# Mutations in a nanobody modelled against ribosomal protein bS16

A glycine, lying in a loop just beyond a helix, leaves the target's backbone open to an approaching partner. It belongs to small ribosomal subunit protein bS16 from *Poriferisphaera corsica*, against which a 118-residue nanobody was mutated. All structures and binding effects described here were calculated, and none was measured.

Target sequence: MVRLRLTRMGRTHSPYYRICAMDSRSARDSRAIEYLGQYDPCNKDEEKQINVNVERAQYWISVGAQPSETVASILKKAGVDPTPGKKA

Starting nanobody: EVQLVESGGGLVQPGGSLRLSCAASGYTSSIYSEGWYRQAPGKGREFVAAIFSTGSTTYADSVKGRFTISRDNSKNTVYLQMNSLRAEDTAVYYCAARDRYSYGYRYWGQGTQVTVSS

Residues are numbered sequentially along each chain, without an antibody numbering scheme. In the starting model, that glycine, target Gly79, touched Tyr32 and Ser33 of the nanobody's CDR1 loop and Phe52 of CDR2. CDR3 lay along target Val52 to Glu55, while the framework met target Asp45 to Glu47 and Lys77. Each mutant was built from, and compared with, the best design so far, called the current lead. All mutations were in the nanobody.

## T54N/R98V/Y101L

T54N/R98V/Y101L was predicted to bind better than the starting design and became the current lead. In CDR2, Asn54 kept threonine's hydrogen bond to target Asp81 but lost the packing against Lys86. In CDR3, Val98 still rested on target Val54, without arginine's hydrogen bond to the Val52 backbone, and Leu101 only grazed target Glu55, where tyrosine had packed.

Meanwhile, nanobody Ser102 and Gly104 gained backbone-to-backbone hydrogen bonds with target Val54 and Val52, respectively. Closer main-chain pairing may have outweighed the lost contacts, although no single mutation could be credited.

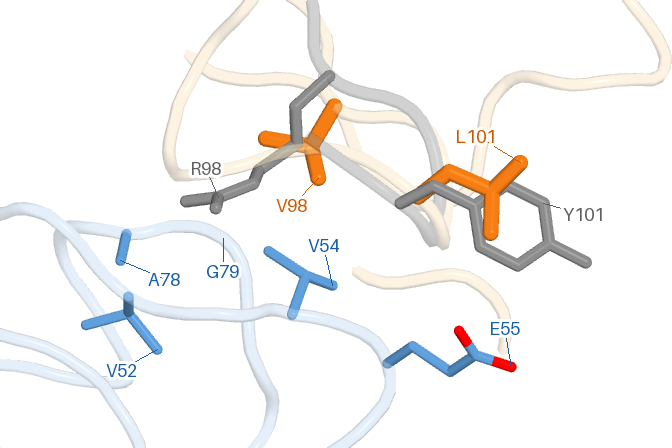
R98V and Y101L near target Val52, Val54 and Glu55, with old side chains in gray, new ones in orange and target residues in blue. These views use one predicted model apiece and draw its polar contacts as dashes; some don't hold up in repeat predictions, and the text doesn't count them.

## V98Y

V98Y gave a large predicted loss, and the current lead was kept. Valine had made a nonpolar contact with target Val54, but the tyrosine mutant could not be placed reliably on the target, so no new contacts were available to explain the result.

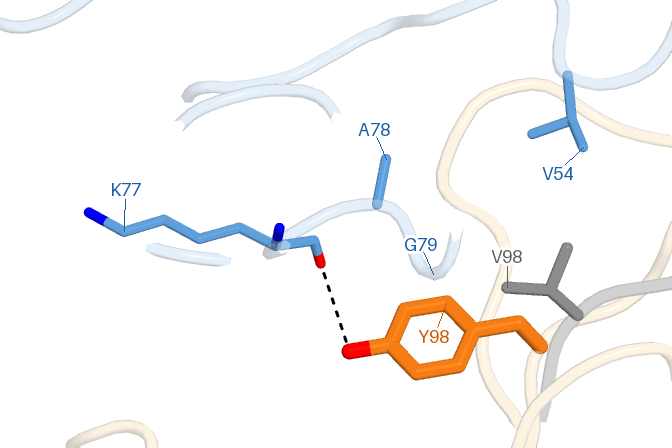
V98Y near target Val54, Lys77, Ala78 and Gly79.

## S56G/V98Y/Y103F

S56G/V98Y/Y103F was computed to be favorable and became the current lead. Gly56 in CDR2 gave up serine's hydrogen bond to target Asp81. Tyr98 packed against target Ala78 as well as Val54. In CDR3, Phe103 lost tyrosine's hydrogen bond to target Asn53 but extended its packing from Asn51, Val52 and Asn53 to Tyr35, Leu36 and Gly37.

Nanobody Ser33 switched its hydrogen bond from the backbone of target Gly79 to that of Ala78. The bonds from nanobody Tyr37 to target Lys77 and from nanobody Ser102 to target Val54 disappeared. Broader nonpolar contact plausibly compensated. Since V98Y had been unfavorable alone, its effect appeared to depend on the accompanying mutations.

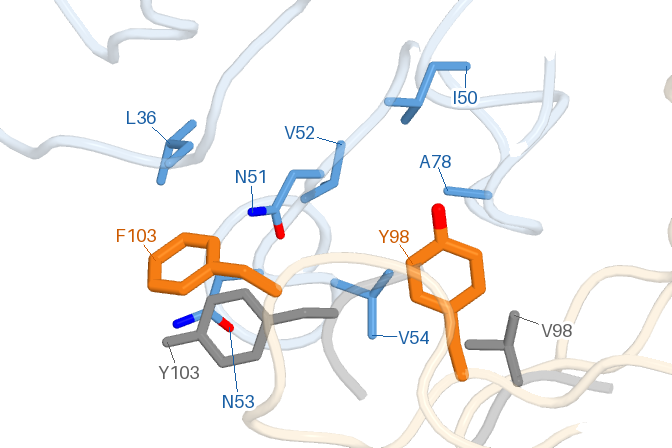
Y103F and V98Y near target Leu36, Asn51, Val52, Val54 and Ala78.

## Y32W/N54K/S102D

Y32W/N54K/S102D was predicted to bind far worse and was discarded, with no dependable model of the complex. In the current lead, Tyr32 packed on target Val54, Gln58 and Val80 and hydrogen-bonded to Gln58. Asn54 bonded to target Asp81 and the Lys87 backbone, while Ser102 made little contact. A bulkier ring, a lysine close to target lysines or the added acid could each have contributed.

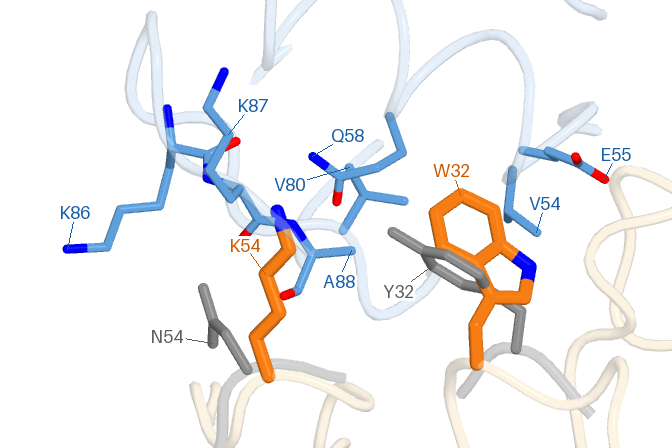
Y32W and N54K overlaid on the current lead's pose, near target Val54, Gln58 and Lys87.

## R100G/S102N/Y105L

A large predicted loss followed R100G/S102N/Y105L, which left the binding position uncertain and was not retained. Among these CDR3 residues, Arg100 and Ser102 had only skimmed the target, whereas Tyr105 had hydrogen-bonded to the backbone of target Lys77. Leucine has no hydroxyl for such a bond, and glycine may have loosened the loop.

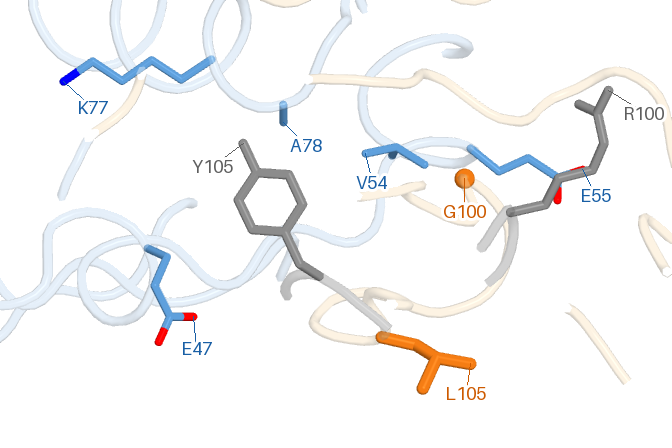
R100G and Y105L overlaid on the current lead's pose, near target Glu47, Glu55 and Lys77.

## S102I/F103S/Y105T

S102I/F103S/Y105T was computed to be strongly unfavorable, yielded no trustworthy pose and was dropped. Besides enlarging the peripheral Ser102, it removed the Phe103 ring from the target surface around Leu36 and Val52. Threonine was probably also too short to reach the target's Lys77 backbone as Tyr105 had.

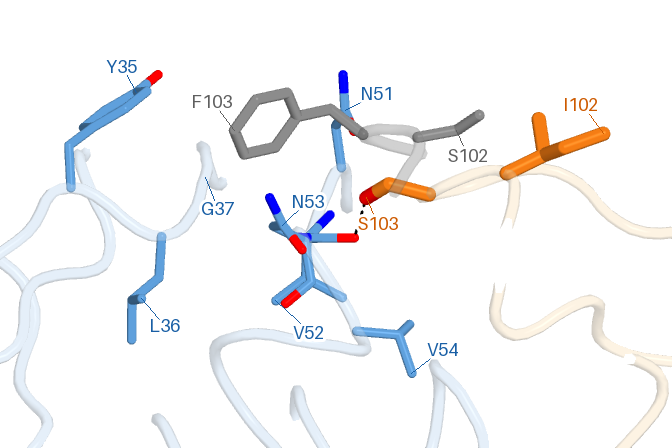
F103S and S102I near target Leu36, Asn51, Val52 and Asn53.

## S33E/L101M/F103L

With S33E/L101M/F103L, binding was predicted to be much worse, and the current lead stood. No reliable pose emerged. Leu101 had scarcely met the target, and leucine at 103 preserved nonpolar character without the flat ring. Glutamate at 33 put a long, charged side chain where serine had fitted against target Ala78 and Gly79.

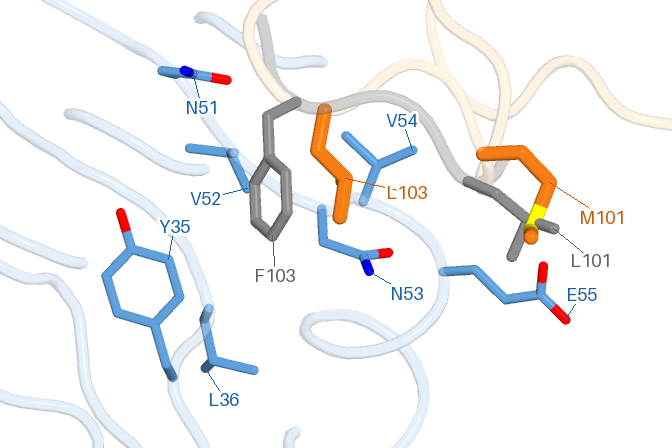
F103L and L101M overlaid on the current lead's pose, near target Leu36, Val52 and Glu55.

## S102D

S102D alone produced a large predicted loss and was rejected, its placement unresolved. Serine had only brushed target Val52 and Asn53, so lost contacts did not explain the outcome. An effect on loop shape, or repulsion from target Glu55, was possible.

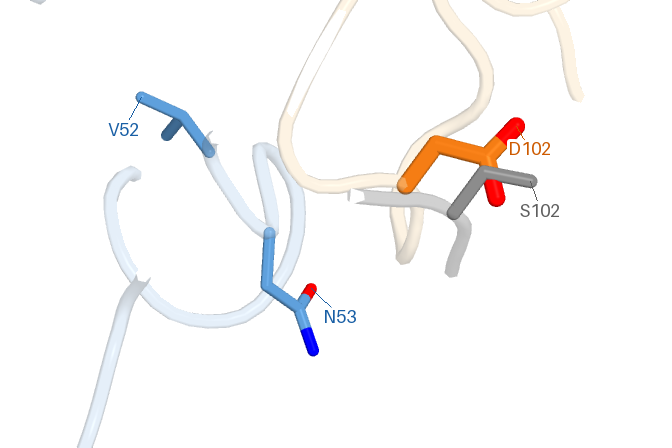
S102D overlaid on the current lead's pose, near target Val52 and Asn53.

## S33K/N54W/F103K

S33K/N54W/F103K was predicted to bind much worse and was set aside without a credible pose. It replaced the compact residues that had hydrogen-bonded to target Ala78, Asp81 and Lys87 with bulky ones, and put a charge in place of the Phe103 ring. Crowding and lost packing were both plausible causes.

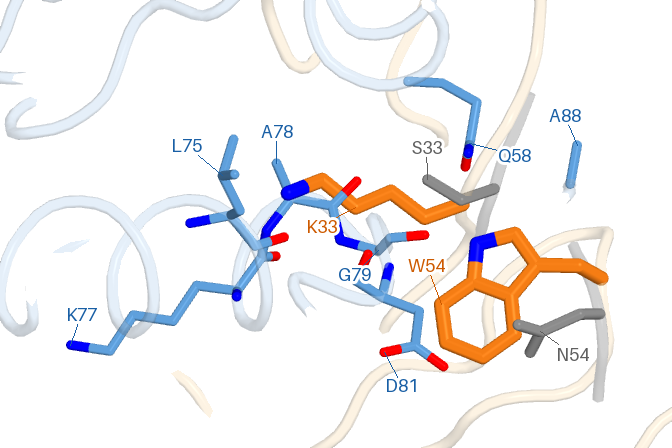
N54W and S33K overlaid on the current lead's pose, near target Ala78, Gly79 and Asp81.

## I51T

I51T was computed to be highly unfavorable, gave no secure pose and was not kept. Ile51 in CDR2 had made only marginal contact with target Gly79. This position usually faces the nanobody core, so a smaller, polar residue may have weakened the support beneath the loop.

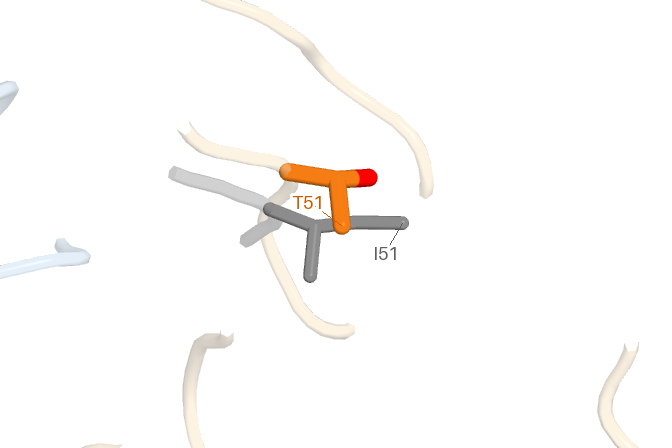
I51T, with no target residue close enough to be drawn.

## Y32E/S33Q/F52D

For Y32E/S33Q/F52D, the predicted loss was large and the pose indeterminate, leaving the current lead unchanged. Nanobody Phe52 had covered target Lys76, Gly79, Val80 and Asp81. Replacing it and Tyr32 with acids removed aromatic packing and probably brought negative charge near target Asp81, while glutamine lengthened the side chain beside target Gly79.

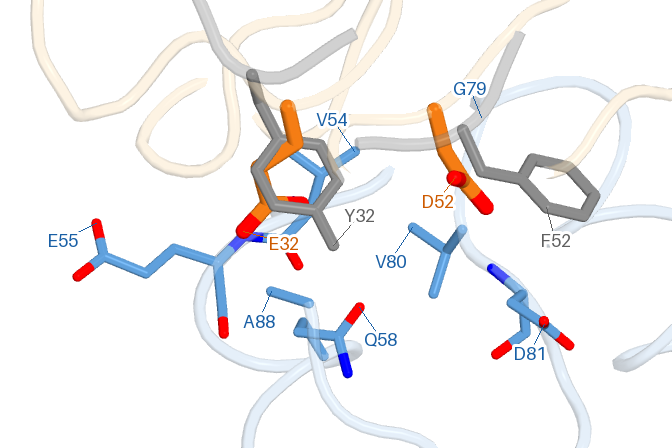
F52D and Y32E overlaid on the current lead's pose, near target Val54, Gly79 and Asp81.

## S33E

S33E by itself was predicted to bind far worse and was abandoned, with no convincing complex. Serine can donate a hydrogen bond to a backbone carbonyl such as that of target Ala78, which charged glutamate cannot. Together with the lysine and glutamine mutants, this suggested limited room beside target Gly79.

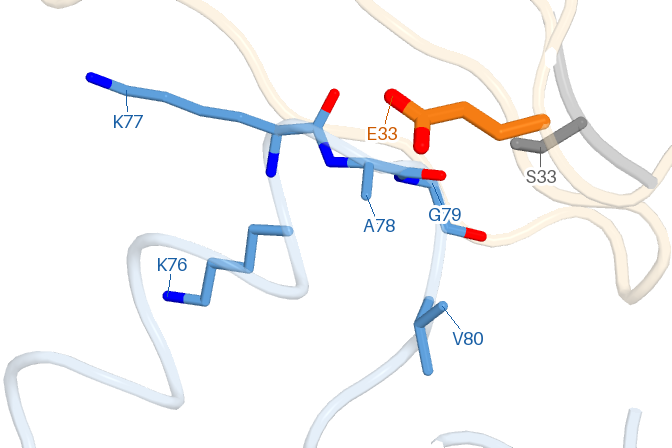
S33E overlaid on the current lead's pose, near target Ala78, Gly79 and Val80.

## G104D

G104D gave a large predicted gain and became the current lead. Glycine in this CDR3 position had lightly touched target Asn51 and Val52, and aspartate merely grazed Asn51. The larger changes lay elsewhere. Framework Arg45 formed a salt bridge with target Glu47, though it also approached the like-charged Lys48, and nanobody Glu46 packed against target Glu46. Nanobody Tyr32 stopped packing on target Gln58, and Phe103 left target Tyr35 and Leu36.

Aspartate's own contacts did not account for the gain. It may have restrained CDR3 and shifted how the nanobody sat.

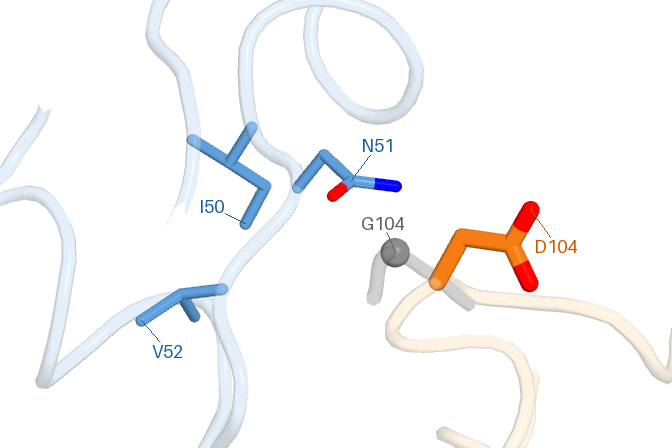
G104D near target Ile50, Asn51 and Val52.

## R100V

R100V brought a large predicted loss and was not carried forward. In the current lead, Arg100 now formed a salt bridge with target Glu55. Valine has neither the reach nor the charge for this pairing, which may explain why no well-defined pose remained.

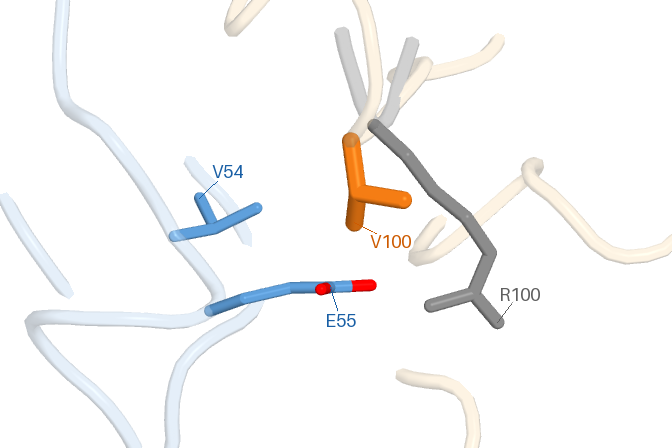
R100V overlaid on the current lead's pose, near target Val54 and Glu55.

## Y32M/S53F/Y98W

Y32M/S53F/Y98W was computed to be very unfavorable and was discarded, its pose in doubt. It removed the tyrosine hydroxyls at 32 and 98, positions that had hydrogen-bonded to target Gln58 and the Val52 backbone, respectively. Phenylalanine at 53 in CDR2 may also have disturbed serine's main-chain bond with target Gly79.

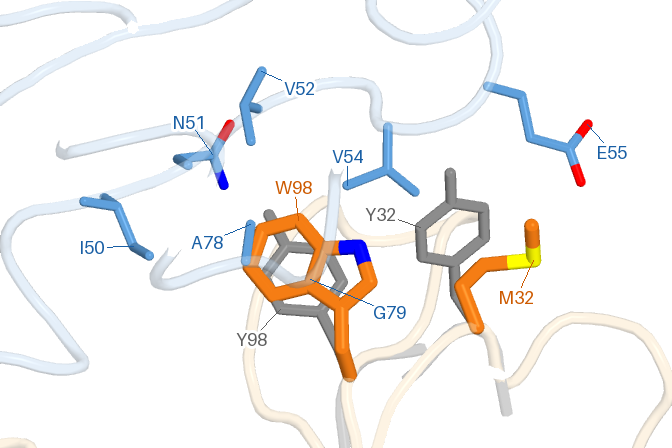
Y32M and Y98W overlaid on the current lead's pose, near target Val52, Val54 and Ala78.

## Y32F/F52V/R100D

Y32F/F52V/R100D was predicted to bind far worse, could not be positioned with confidence and was dropped. Phe32 lacked the hydroxyl for bonding to target Gln58, and valine offered less surface than nanobody Phe52, whose packing now extended to target Pro82. Asp100 would probably repel target Glu55, which arginine had attracted.

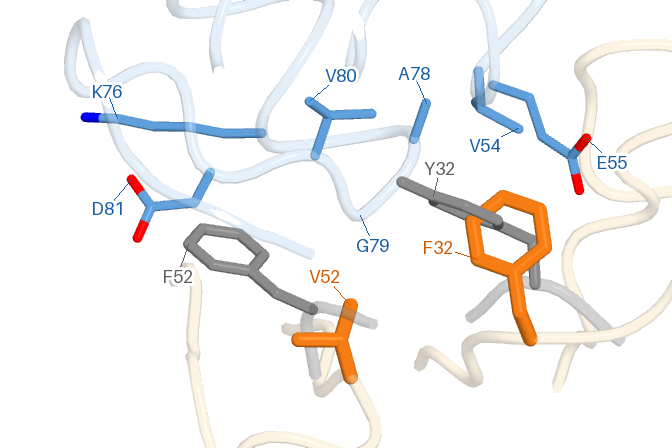
Y32F and F52V overlaid on the current lead's pose, near target Val54, Gly79 and Val80.

## Y32L/I51T/Y105D

Y32L/I51T/Y105D led to a large predicted loss and an uncertain pose, so the current lead was retained. It included I51T, already unfavorable alone in an earlier background. It also removed the Tyr32 ring and put an acid where Tyr105 had packed on the acidic target Glu47 and bonded to the Lys77 backbone.

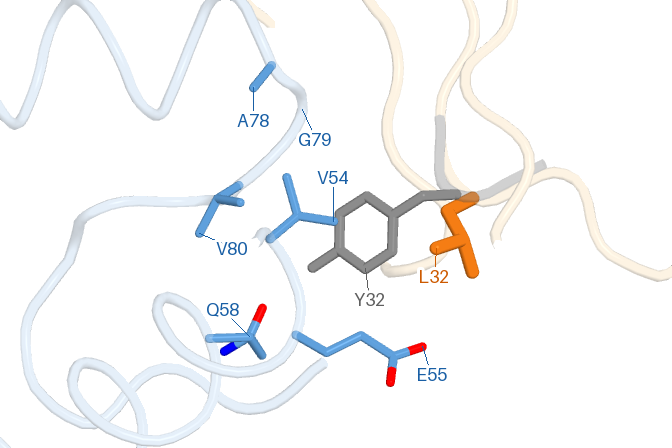
Y32L overlaid on the current lead's pose, near target Val54, Gln58 and Val80.

## F52Y/Y98R/Y105P

F52Y/Y98R/Y105P was computed to be strongly unfavorable and was rejected without a reliable pose. It added a hydroxyl to the ring covering target Gly79 and Val80, and took away the Tyr98 ring from target Val54 and Ala78. Arginine had occupied position 98 in the starting complex, so the backbone constraint of proline and the loss of Tyr105 were at least as plausible as causes.

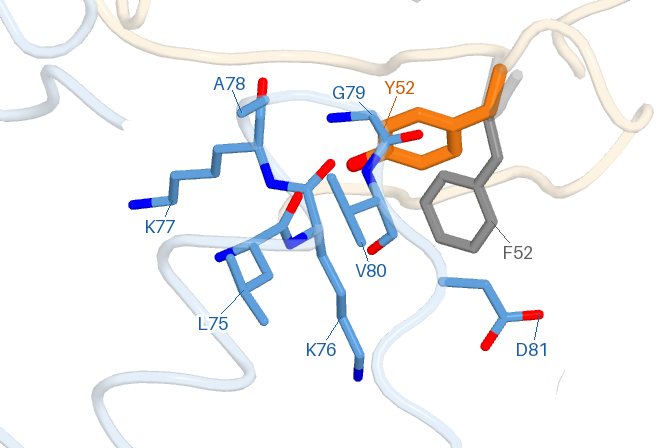
F52Y overlaid on the current lead's pose, near target Lys76, Gly79, Val80 and Asp81.

## Y32L/S102E/F103I

Y32L/S102E/F103I was predicted to bind much worse, lacked a dependable pose and was not adopted. Phe103 had packed on target Val52 and Asn53 while its backbone hydrogen-bonded to Asn51 and Val52, an arrangement that branched isoleucine may have upset. The mutant also lost Tyr32 and again placed an acid at the lightly contacting position 102.

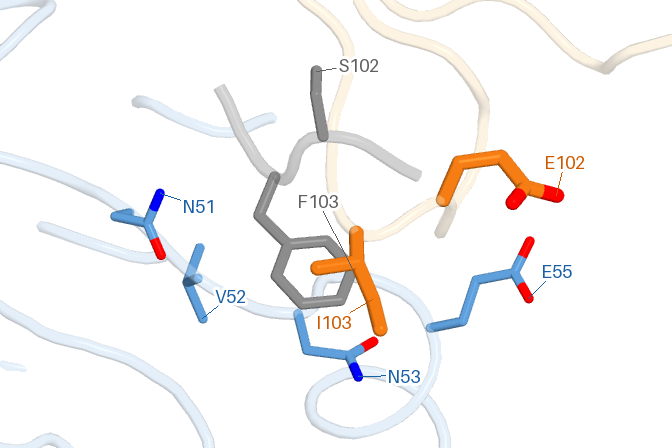
F103I and S102E overlaid on the current lead's pose, near target Asn51, Val52 and Asn53.

## The resulting design

The best design was the G104D mutant, which differed from the start by T54N/S56G/R98Y/Y101L/Y103F/G104D. It was predicted to bind far better than the starting nanobody, and its interface was modelled with confidence.

Final sequence: EVQLVESGGGLVQPGGSLRLSCAASGYTSSIYSEGWYRQAPGKGREFVAAIFSNGGTTYADSVKGRFTISRDNSKNTVYLQMNSLRAEDTAVYYCAAYDRLSFDYRYWGQGTQVTVSS

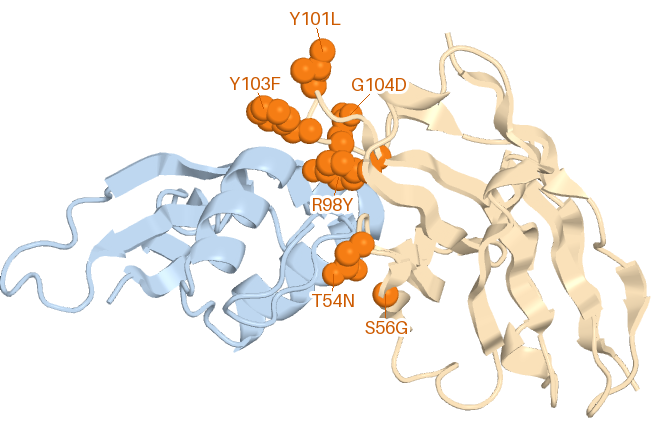
The whole final complex, with the target in pale blue, the nanobody in pale orange and side chains that differ from the start as orange spheres.

## What the predictions favor at this site

The predictions favored aromatic packing combined with hydrogen bonds to the target's backbone. Around target Ala78 to Asp81, this meant a small hydrogen-bond donor at nanobody position 33, phenylalanine at 52, main-chain pairing from Ser53 and a compact polar residue at 54. Around target Val52 and Val54, it meant tyrosines at nanobody positions 32 and 98 and an aromatic residue at 103. Most of these preferences came from combined mutations, and Tyr98 was favorable only in combination.

The target's acids were best met by arginines, with nanobody Arg100 facing Glu55 and Arg45 facing Glu47. Nanobody Tyr37, Tyr105 and Trp108 also packed around target Glu47, and Phe47 rested on target Lys77. Aspartate at nanobody position 104 was strongly favored, apparently for an indirect reason.

The clearest things to avoid in the nanobody, each computed to be unfavorable alone, were glutamate at 33, threonine at 51, valine at 100 and aspartate at 102. The predictions also warned against treating positions with little target contact as free to change, since mutations at 51, 102 and 104 all had large effects.